The target was the flavodoxin-like domain-containing protein of Intestinibaculum porci.

Target sequence: MSKTIVTYFSATGTTRRVAEKLAQEKQTDILEIKPVIPYTNEDINWQDNESRANREGRDQVEVAMEPLDIRDYDDIYVGFPIWWYTAPRIIFSFFKTHDFSNKTVHLFATSGGSSIQRAQQDLSKAFPQVKIVDAKRY

Starting antibody Fv, numbered sequentially along each chain: VH: EVQLVESGGGLIQPGGSLRLSCAASGLTLSEYDMHWVRQAPGKGLEWVSVLDHNGNTNYADSVKGRFTISRNNSKNTLYLQMNSLRAEDTAIYYCAREEFDAFGSWGQGTLVTVSS VL: DIQMTQSPSSVSASVGDRVTITCRASQGGGGAIAWYQQKPGKAPQLLIYAVDNLQSGVPPRFSGSGSGTDFTLTITSLQPEDFASYYCQQKNVGGRSTFGGGTKVEIK

Computed backbone of the complex, before any changes:
Amino acid sequence: MSKTIVTYFSATGTTRRVAEKLAQEKQTDILEIKPVIPYTNEDINWQDNESRANREGRDQVEVAMEPLDIRDYDDIYVGFPIWWYTAPRIIFSFFKTHDFSNKTVHLFATSGGSSIQRAQQDLSKAFPQVKIVDAKRY
Amino acid sequence: EVQLVESGGGLIQPGGSLRLSCAASGLTLSEYDMHWVRQAPGKGLEWVSVLDHNGNTNYADSVKGRFTISRNNSKNTLYLQMNSLRAEDTAIYYCAREEFDAFGSWGQGTLVTVSS
Amino acid sequence: DIQMTQSPSSVSASVGDRVTITCRASQGGGGAIAWYQQKPGKAPQLLIYAVDNLQSGVPPRFSGSGSGTDFTLTITSLQPEDFASYYCQQKNVGGRSTFGGGTKVEIK
Repeated sequence: MSKTIVTYFSATGTTRRVAEKLAQEKQTDILEIKPVIPYTNEDINWQDNESRANREGRDQVEVAMEPLDIRDYDDIYVGFPIWWYTAPRIIFSFFKTHDFSNKTVHLFATSGGSSIQRAQQDLSKAFPQVKIVDAKRY
Repeated sequence: EVQLVESGGGLIQPGGSLRLSCAASGLTLSEYDMHWVRQAPGKGLEWVSVLDHNGNTNYADSVKGRFTISRNNSKNTLYLQMNSLRAEDTAIYYCAREEFDAFGSWGQGTLVTVSS
Repeated sequence: DIQMTQSPSSVSASVGDRVTITCRASQGGGGAIAWYQQKPGKAPQLLIYAVDNLQSGVPPRFSGSGSGTDFTLTITSLQPEDFASYYCQQKNVGGRSTFGGGTKVEIK
């Protein structure tokens, strides 16, 4: 029997609310993808070219994250806000630092209207060994 | 292959109503964010409306309150209901499928002429 | 909404010329800039998405570049079939979009 978990990154709470609803509907466990250094409002000011979020995306930074234990799960939902039309760098850290062998990944994202397709493309290119089977924008 | 075919355009007097249709083949409309884009004769492109894959809608300010975007999933057809038409609504109306935050597939358009 | 100021409005060029078209966004943070070609009597066709990604089937003489508020479409060796109008597009919040005013590329 496959076992499912919802994982998510959220800076402002919007993705958290979607992730919680999804986990409740599917009756699954839920874990937050947390950066070691939490984001502040100034860090996510995308109108500031030198904000942390902007610098991380521009420079493709490896964002340090608190480790998650996903070993017992076969189906992994990975949720995030769309930042600059793609996934936040912490999501790349999650895929890089955890073992997704023999696991199925489902992406979901929140945005003000931006597509998840670029994020799916970027993650699939960076991690061709990870089985990403779908992506949904809420 | 993906095809989008618009219909329902024509000549109408100001204040009148028209409903445009966009019949799709090679895709399931409800899986995509679908758009209407118009082009007045000799002018540039103007975005009109979106119906996203979650069922949310949005409209250009110039048409809000007068135009309604919708779809019929069983007919795989997108609609634009246009009420209280004005001369400045005269244009070719295109339907378009969104891909990668851009319009990757377009119909050939249908002409709406609003004239006394 | 982010407004797009496209220039020039027209250009006369010869086959083989390099043509550059620019769009300036009214505020920064762009990254979903697309470029379209439209021939007379035809629907627009997507050339470039997400600033610099070439759409499938588009010849490599077309390229996109830019960052911040300034974005460019370049045709490196103009061909007879490239005489057309070109539009840039920025996606906005709520699924809304804005287009540049267009650039007509004409035979000199």

All structures and binding effects described here were computed rather than measured.

The first variant was H:D101Q/L:A32V (H: and L: mark the binder's heavy and light chains, and target residues have no prefix). H:Asp101, in CDR-H3, lay against Ser114 and Ser115 and hydrogen-bonded to the Ser115 backbone, while L:Ala32, in CDR-L1, rested on Tyr85. Predicted binding was weaker, so the starting design remained the template, the best design so far. The variant had no reliable binding geometry. Glutamine may have been a poorer partner for the serine backbone, or valine may have crowded Tyr85.

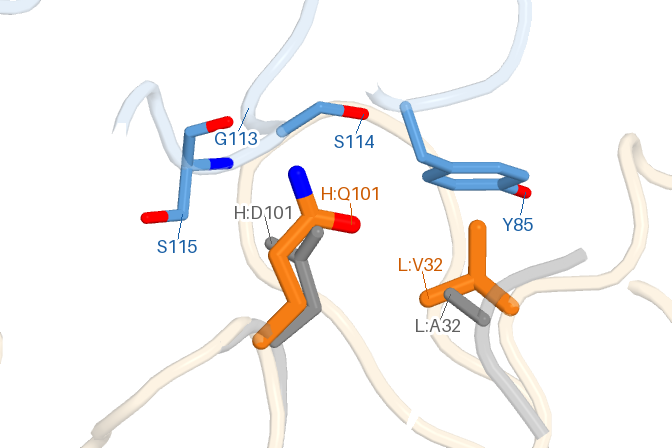
H:D101Q/L:A32V is overlaid on the earlier pose near Tyr85, Ser114 and Ser115, with old side chains gray, new ones orange and target residues blue. Dashes in these pictures mark polar contacts in a single prediction; the description keeps to bonds found in a majority of the models.

Next came L:G30Y/L:A32N/L:V93T. In CDR-L1, L:Gly30 grazed Tyr85 and L:Ala32 sat against it, while L:Val93 of CDR-L3 leaned on Gly112. This combination also weakened predicted binding. The antibody could not be placed with confidence, leaving no contacts to show which substitution was responsible.

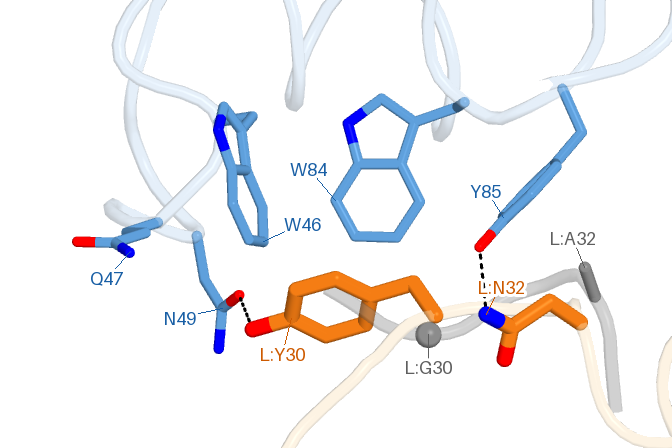
L:G30Y and L:A32N are shown with Trp46, Asn49, Trp84 and Tyr85.

H:F100N/L:V93Y altered both CDR3 loops. H:Phe100 had lain across the helical residues Gln117, Arg118 and Gln121, its backbone hydrogen-bonded to Gln117, and L:Val93 had contacted Gly112. The variant was predicted to bind more weakly than the template, and its pose was uncertain. Asparagine offers little of phenylalanine's broad packing surface, and tyrosine may have been too bulky beside Gly112, but neither was tested alone.

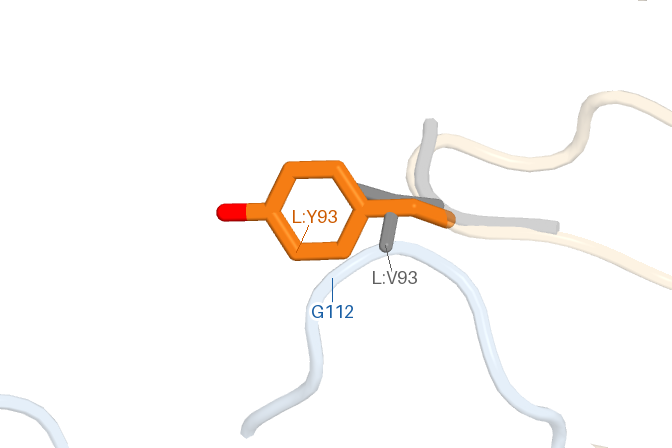
L:V93Y is overlaid on the earlier pose beside Gly112.

In H:E98D/L:G30Y/L:A32N, the two CDR-L1 substitutions beside Tyr85 were combined with a shortening of H:Glu98, a CDR-H3 residue that brushed Gly113 and Ser115. Predicted binding again came out weaker, and the template was kept. No dependable structure emerged to explain why.

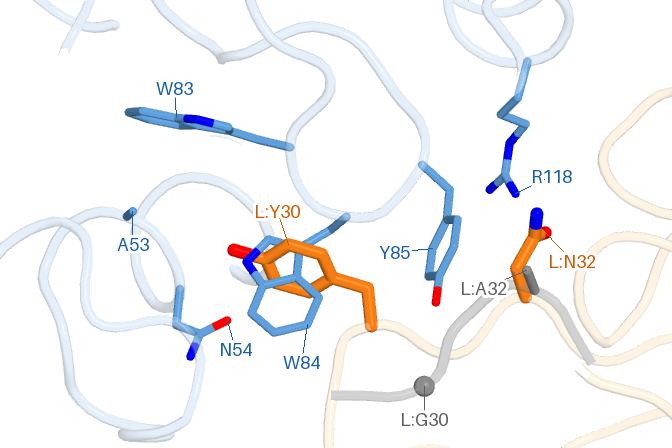
L:G30Y and L:A32N are overlaid on the earlier pose near Asn54, Trp84, Tyr85 and Arg118.

H:H53D/L:G29I/L:G30Y brought in CDR-H2, where H:His53 lay against Arg137 and hydrogen-bonded to its backbone. L:Gly29 had skimmed Trp84 and Tyr85, and L:Gly30 only Tyr85. Predicted binding was stronger, and this variant became the template. H:Asp53 formed a salt bridge with Arg137, although H:Asp52 lost its own, and the positive charge of L:Lys91 came close to that arginine. L:Ile29 and L:Tyr30 made only glancing contact with Trp84 and Tyr85, respectively. The new salt bridge may have been better placed, or replacing two flexible glycines may have steadied CDR-L1.

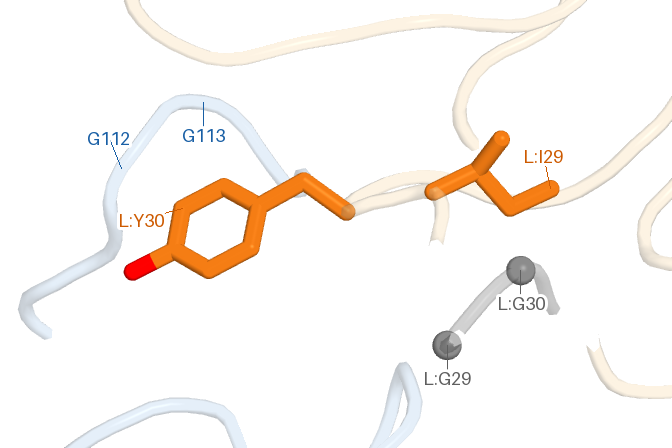
L:G29I and L:G30Y are shown with Gly112 and Gly113, with the old binder overlaid on the new pose.

That template received L:A32N/L:V51A/L:V93T/L:G94D. L:Ala32 rested on Tyr85, and L:Val51, in CDR-L2, had no consistent target contact. L:Val93 by then only grazed Gly112, with which L:Gly94 shared a backbone hydrogen bond. Predicted binding became far stronger, and all four substitutions were carried forward.

L:Thr93 nestled against Trp84 and Tyr85 and made a backbone-to-backbone hydrogen bond with Gly113, while L:Asp94 kept only faint contact with Gly112 and Gly113. L:Asn32 stayed on Tyr85, and L:Ala51 remained outside the interface. A plausible reading is that CDR-L3 had settled where it could engage both the aromatic pair and the glycine loop. L:A32N and L:V93T had already appeared together in a variant with weaker predicted binding, so any benefit from them seemed to depend on the surrounding sequence.

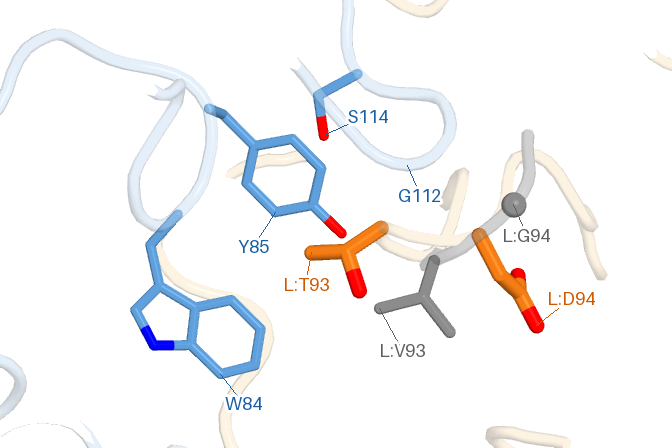
L:V93T and L:G94D are shown near Trp84, Tyr85, Gly112 and Ser114, with the old binder overlaid on the new pose.

H:D33E/L:K91L/L:D94N/L:G95S followed. H:Asp33, in CDR-H1, formed a salt bridge with Arg137. L:Lys91 hydrogen-bonded to the Gly113 backbone and, through its own backbone, to Tyr85, while L:Asp94 and L:Gly95 skimmed Gly112 and Gly113. The result was much weaker predicted binding, with no trustworthy pose. Leucine cannot donate lysine's side-chain hydrogen bond, and the longer glutamate may have misaligned the salt bridge, though the effects could not be separated.

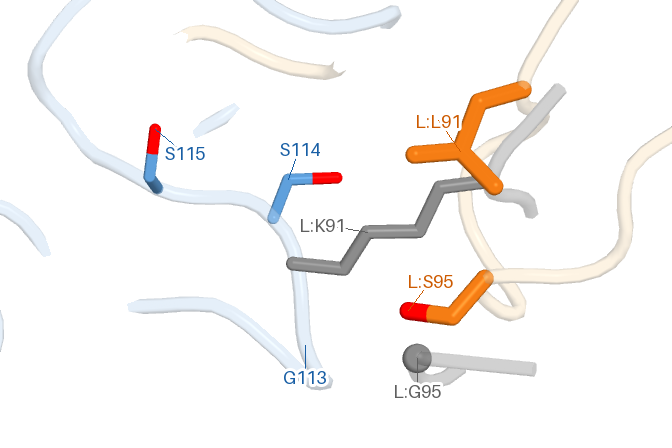
L:K91L and L:G95S are shown beside Gly113, Ser114 and Ser115.

The single substitution L:N92I replaced a CDR-L3 residue that had only marginal contact with Tyr85. Predicted binding was far weaker. L:Ile92 touched Tyr85 just as lightly, and L:Gln90 even gained a hydrogen bond to it, so the contacts did not explain the loss. Perhaps the asparagine supported the loop's shape between L:Lys91 and L:Thr93, since it tolerates backbone angles that branched isoleucine disfavors.

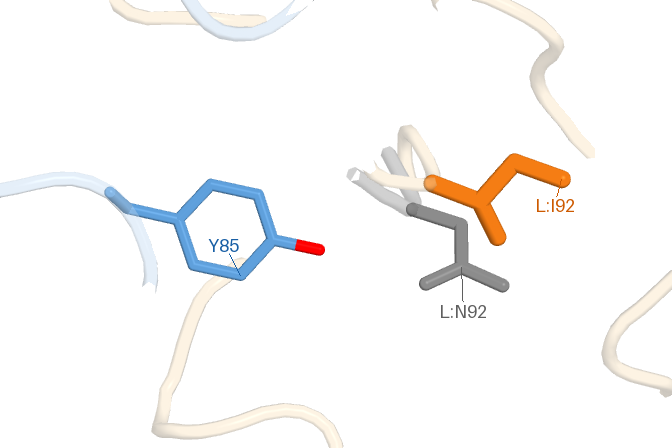
L:N92I is shown next to Tyr85.

L:Y30F/L:Y49D/L:T93L/L:D94Y changed four light-chain positions. In the template, L:Tyr30 lay on Trp84 and Tyr85, its backbone hydrogen-bonded to Arg118, and the framework residue L:Tyr49 brushed Gln121. L:Thr93 engaged the aromatic pair and Gly113, and L:Asp94 skirted the glycines. Together, the substitutions greatly weakened predicted binding.

L:Phe30 kept Trp84 but left Tyr85 and Arg118 for Asn54, Gly57 and Arg58, and L:Asp49 lost touch with the target. L:Leu93 retained threonine's contacts and added Trp46, L:Tyr94 remained peripheral, and L:Asn32 gained a hydrogen bond to Tyr85. The shift of CDR-L1 or the loss of hydroxyl groups may have outweighed these additions. New contacts alone were a poor guide to the outcome.

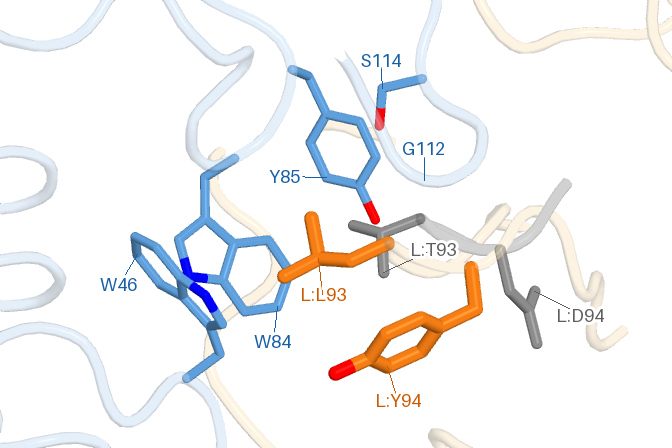
L:T93L and L:D94Y are shown with Trp46, Trp84, Tyr85 and Gly112.

H:Y32N/H:E98D involved H:Tyr32, a CDR-H1 residue with no persistent target contact, and H:Glu98, which grazed Ser115. With stronger predicted binding, this variant took over as the template. H:Asn32 likewise stayed off the target, and H:Asp98 only just reached Gln117. These contacts offered no clear explanation, although an indirect effect on the heavy-chain loops was possible.

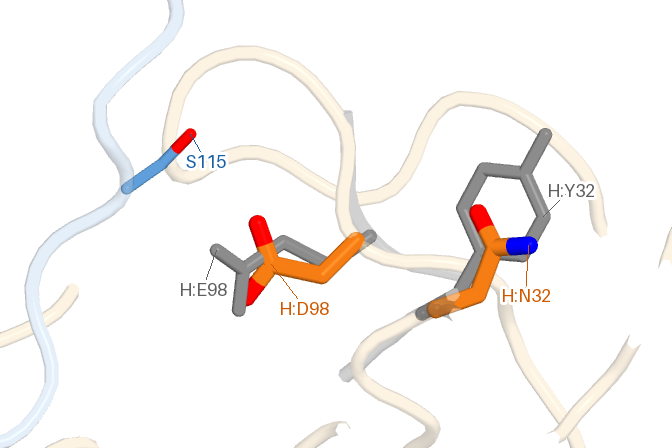
H:Y32N/H:E98D is shown with Ser115.

The next variant was H:D98N/H:F100Y/L:Y49N/L:G95Y. H:Asp98 brushed Gln117, H:Phe100 held its original helix contacts, L:Tyr49 now hydrogen-bonded to Gln121, and L:Gly95 skimmed Gly112 and Gly113. Binding was predicted to be far weaker, and the complex could not be modelled reliably. The short L:Asn49 may have failed to reach Gln121, or either new tyrosine may have caused crowding.

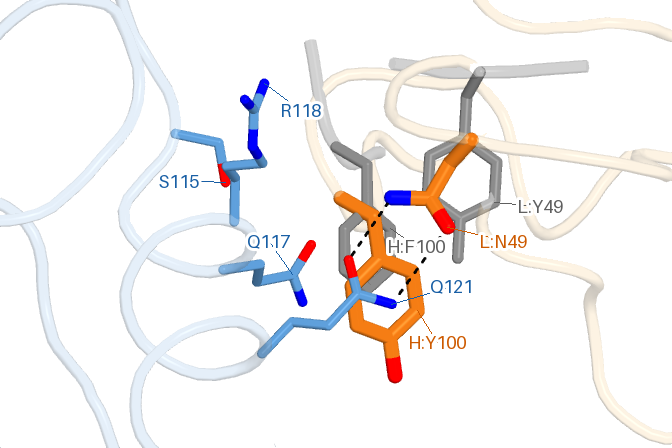
H:F100Y and L:Y49N are shown near Ser115, Gln117, Arg118 and Gln121.

H:D52Q was then tried alone. In this template, H:Asp52 once more formed a salt bridge with Arg137. The substitution strengthened predicted binding and was carried forward. H:Gln52 lay against Arg137 without pairing charges. Because H:Asp33 and H:Asp53 also bridged to that arginine, a third carboxylate may have cost more in repulsion and lost hydration than it returned. A neutral amide could preserve contact while easing both costs.

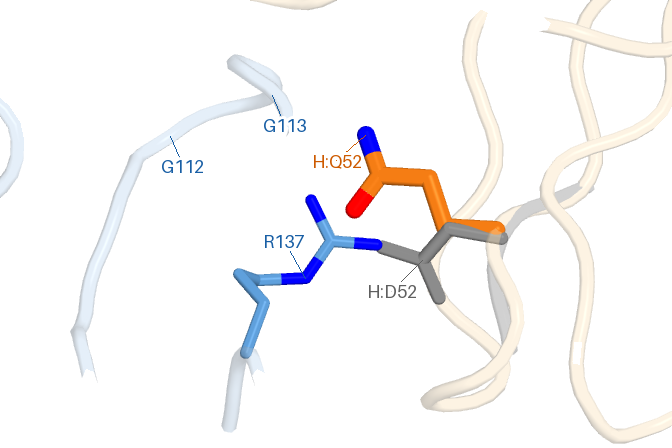
H:D52Q is shown with Arg137, Gly112 and Gly113.

H:Q52D/L:N32A restored two starting residues, replacing H:Gln52 against Arg137 and L:Asn32 against Tyr85. Much weaker predicted binding resulted, and the template stood. H:Asp52 scarcely reached Arg137, L:Ala32 still rested on Tyr85, and H:Phe100 regained contact with Arg118. The loss agreed with the predicted preference for H:Gln52, and its size hinted that L:Asn32 also mattered in this setting.

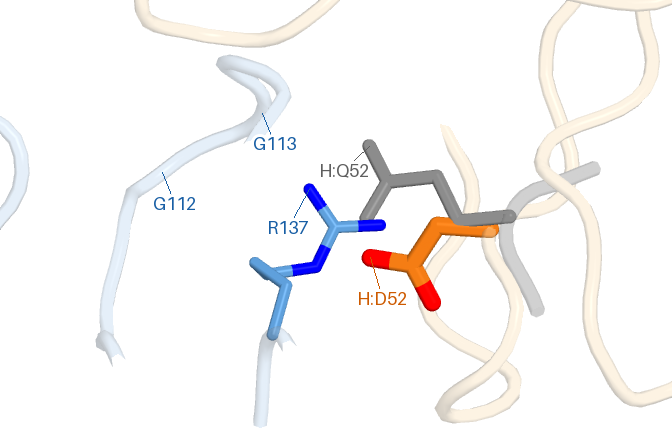
H:Q52D is shown with Arg137, Gly112 and Gly113.

In H:N54A/L:N32Q/L:G95H, the outgoing H:Asn54 of CDR-H2 had leaned on Tyr138 and L:Asn32 on Tyr85, while L:Gly95 had grazed Gly113. Predicted binding was far weaker, and no convincing pose was found. Lost packing against Tyr138, a longer amide beside Tyr85 or a bulky replacement for the loop glycine could each have contributed.

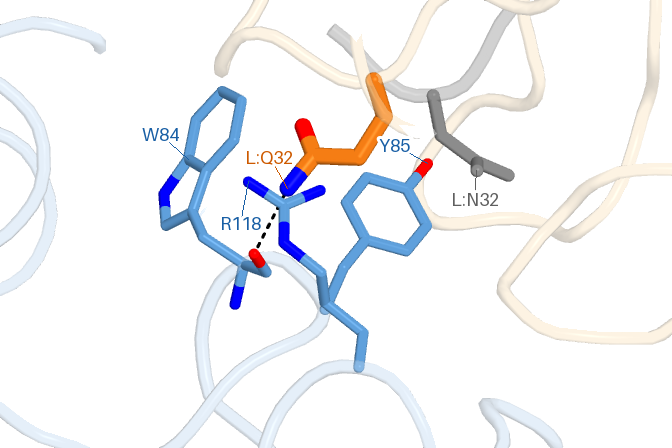
L:N32Q is shown near Trp84, Tyr85 and Arg118.

The best design overall was the template established by H:D52Q, with far stronger predicted binding than the start and a confidently modelled interface. It carried H:Y32N/H:D52Q/H:H53D/H:E98D and L:G29I/L:G30Y/L:A32N/L:V51A/L:V93T/L:G94D.

Final sequence: VH: EVQLVESGGGLIQPGGSLRLSCAASGLTLSENDMHWVRQAPGKGLEWVSVLQDNGNTNYADSVKGRFTISRNNSKNTLYLQMNSLRAEDTAIYYCARDEFDAFGSWGQGTLVTVSS VL: DIQMTQSPSSVSASVGDRVTITCRASQGIYGNIAWYQQKPGKAPQLLIYAADNLQSGVPPRFSGSGSGTDFTLTITSLQPEDFASYYCQQKNTDGRSTFGGGTKVEIK

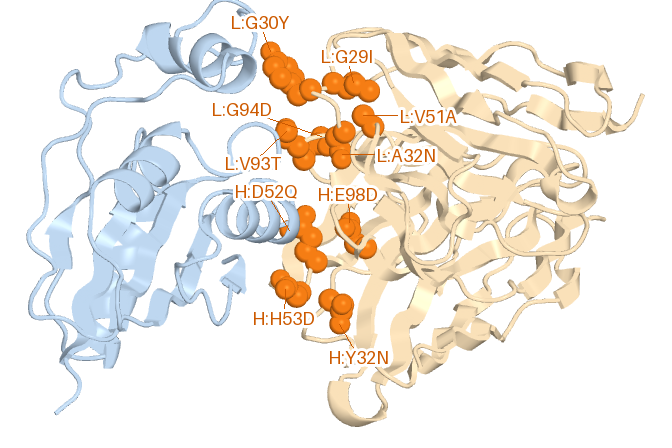
The final complex is shown with the target pale blue, the binder pale orange and side chains that differ from the start as orange spheres.

Around Arg137, the predictions favored short acidic side chains at H:Asp33 and H:Asp53, with neutral H:Gln52 alongside and H:Asn54 against Tyr138. At the helix they favored keeping aromatic residues: H:Phe100 against Gln117 and Gln121, and L:Tyr49 hydrogen-bonded to Gln121. Around Trp84 and Tyr85, the preferred combination was compact, polar L:Asn32 and L:Thr93 together with L:Tyr30, which also hydrogen-bonded to the target's Asn49 and Asn54. The backbone at Gly113 and Ser115 was best served by hydrogen-bonding partners, supplied by L:Lys91, H:Asp101 and the L:Thr93 backbone.

The clearest things to avoid were isoleucine in place of L:Asn92 and a third acid at H:52. Replacing H:Phe100, H:Asp101, L:Tyr49, L:Lys91 or L:Gly95 also accompanied weaker predicted binding, but always alongside other substitutions, so those warnings were less certain.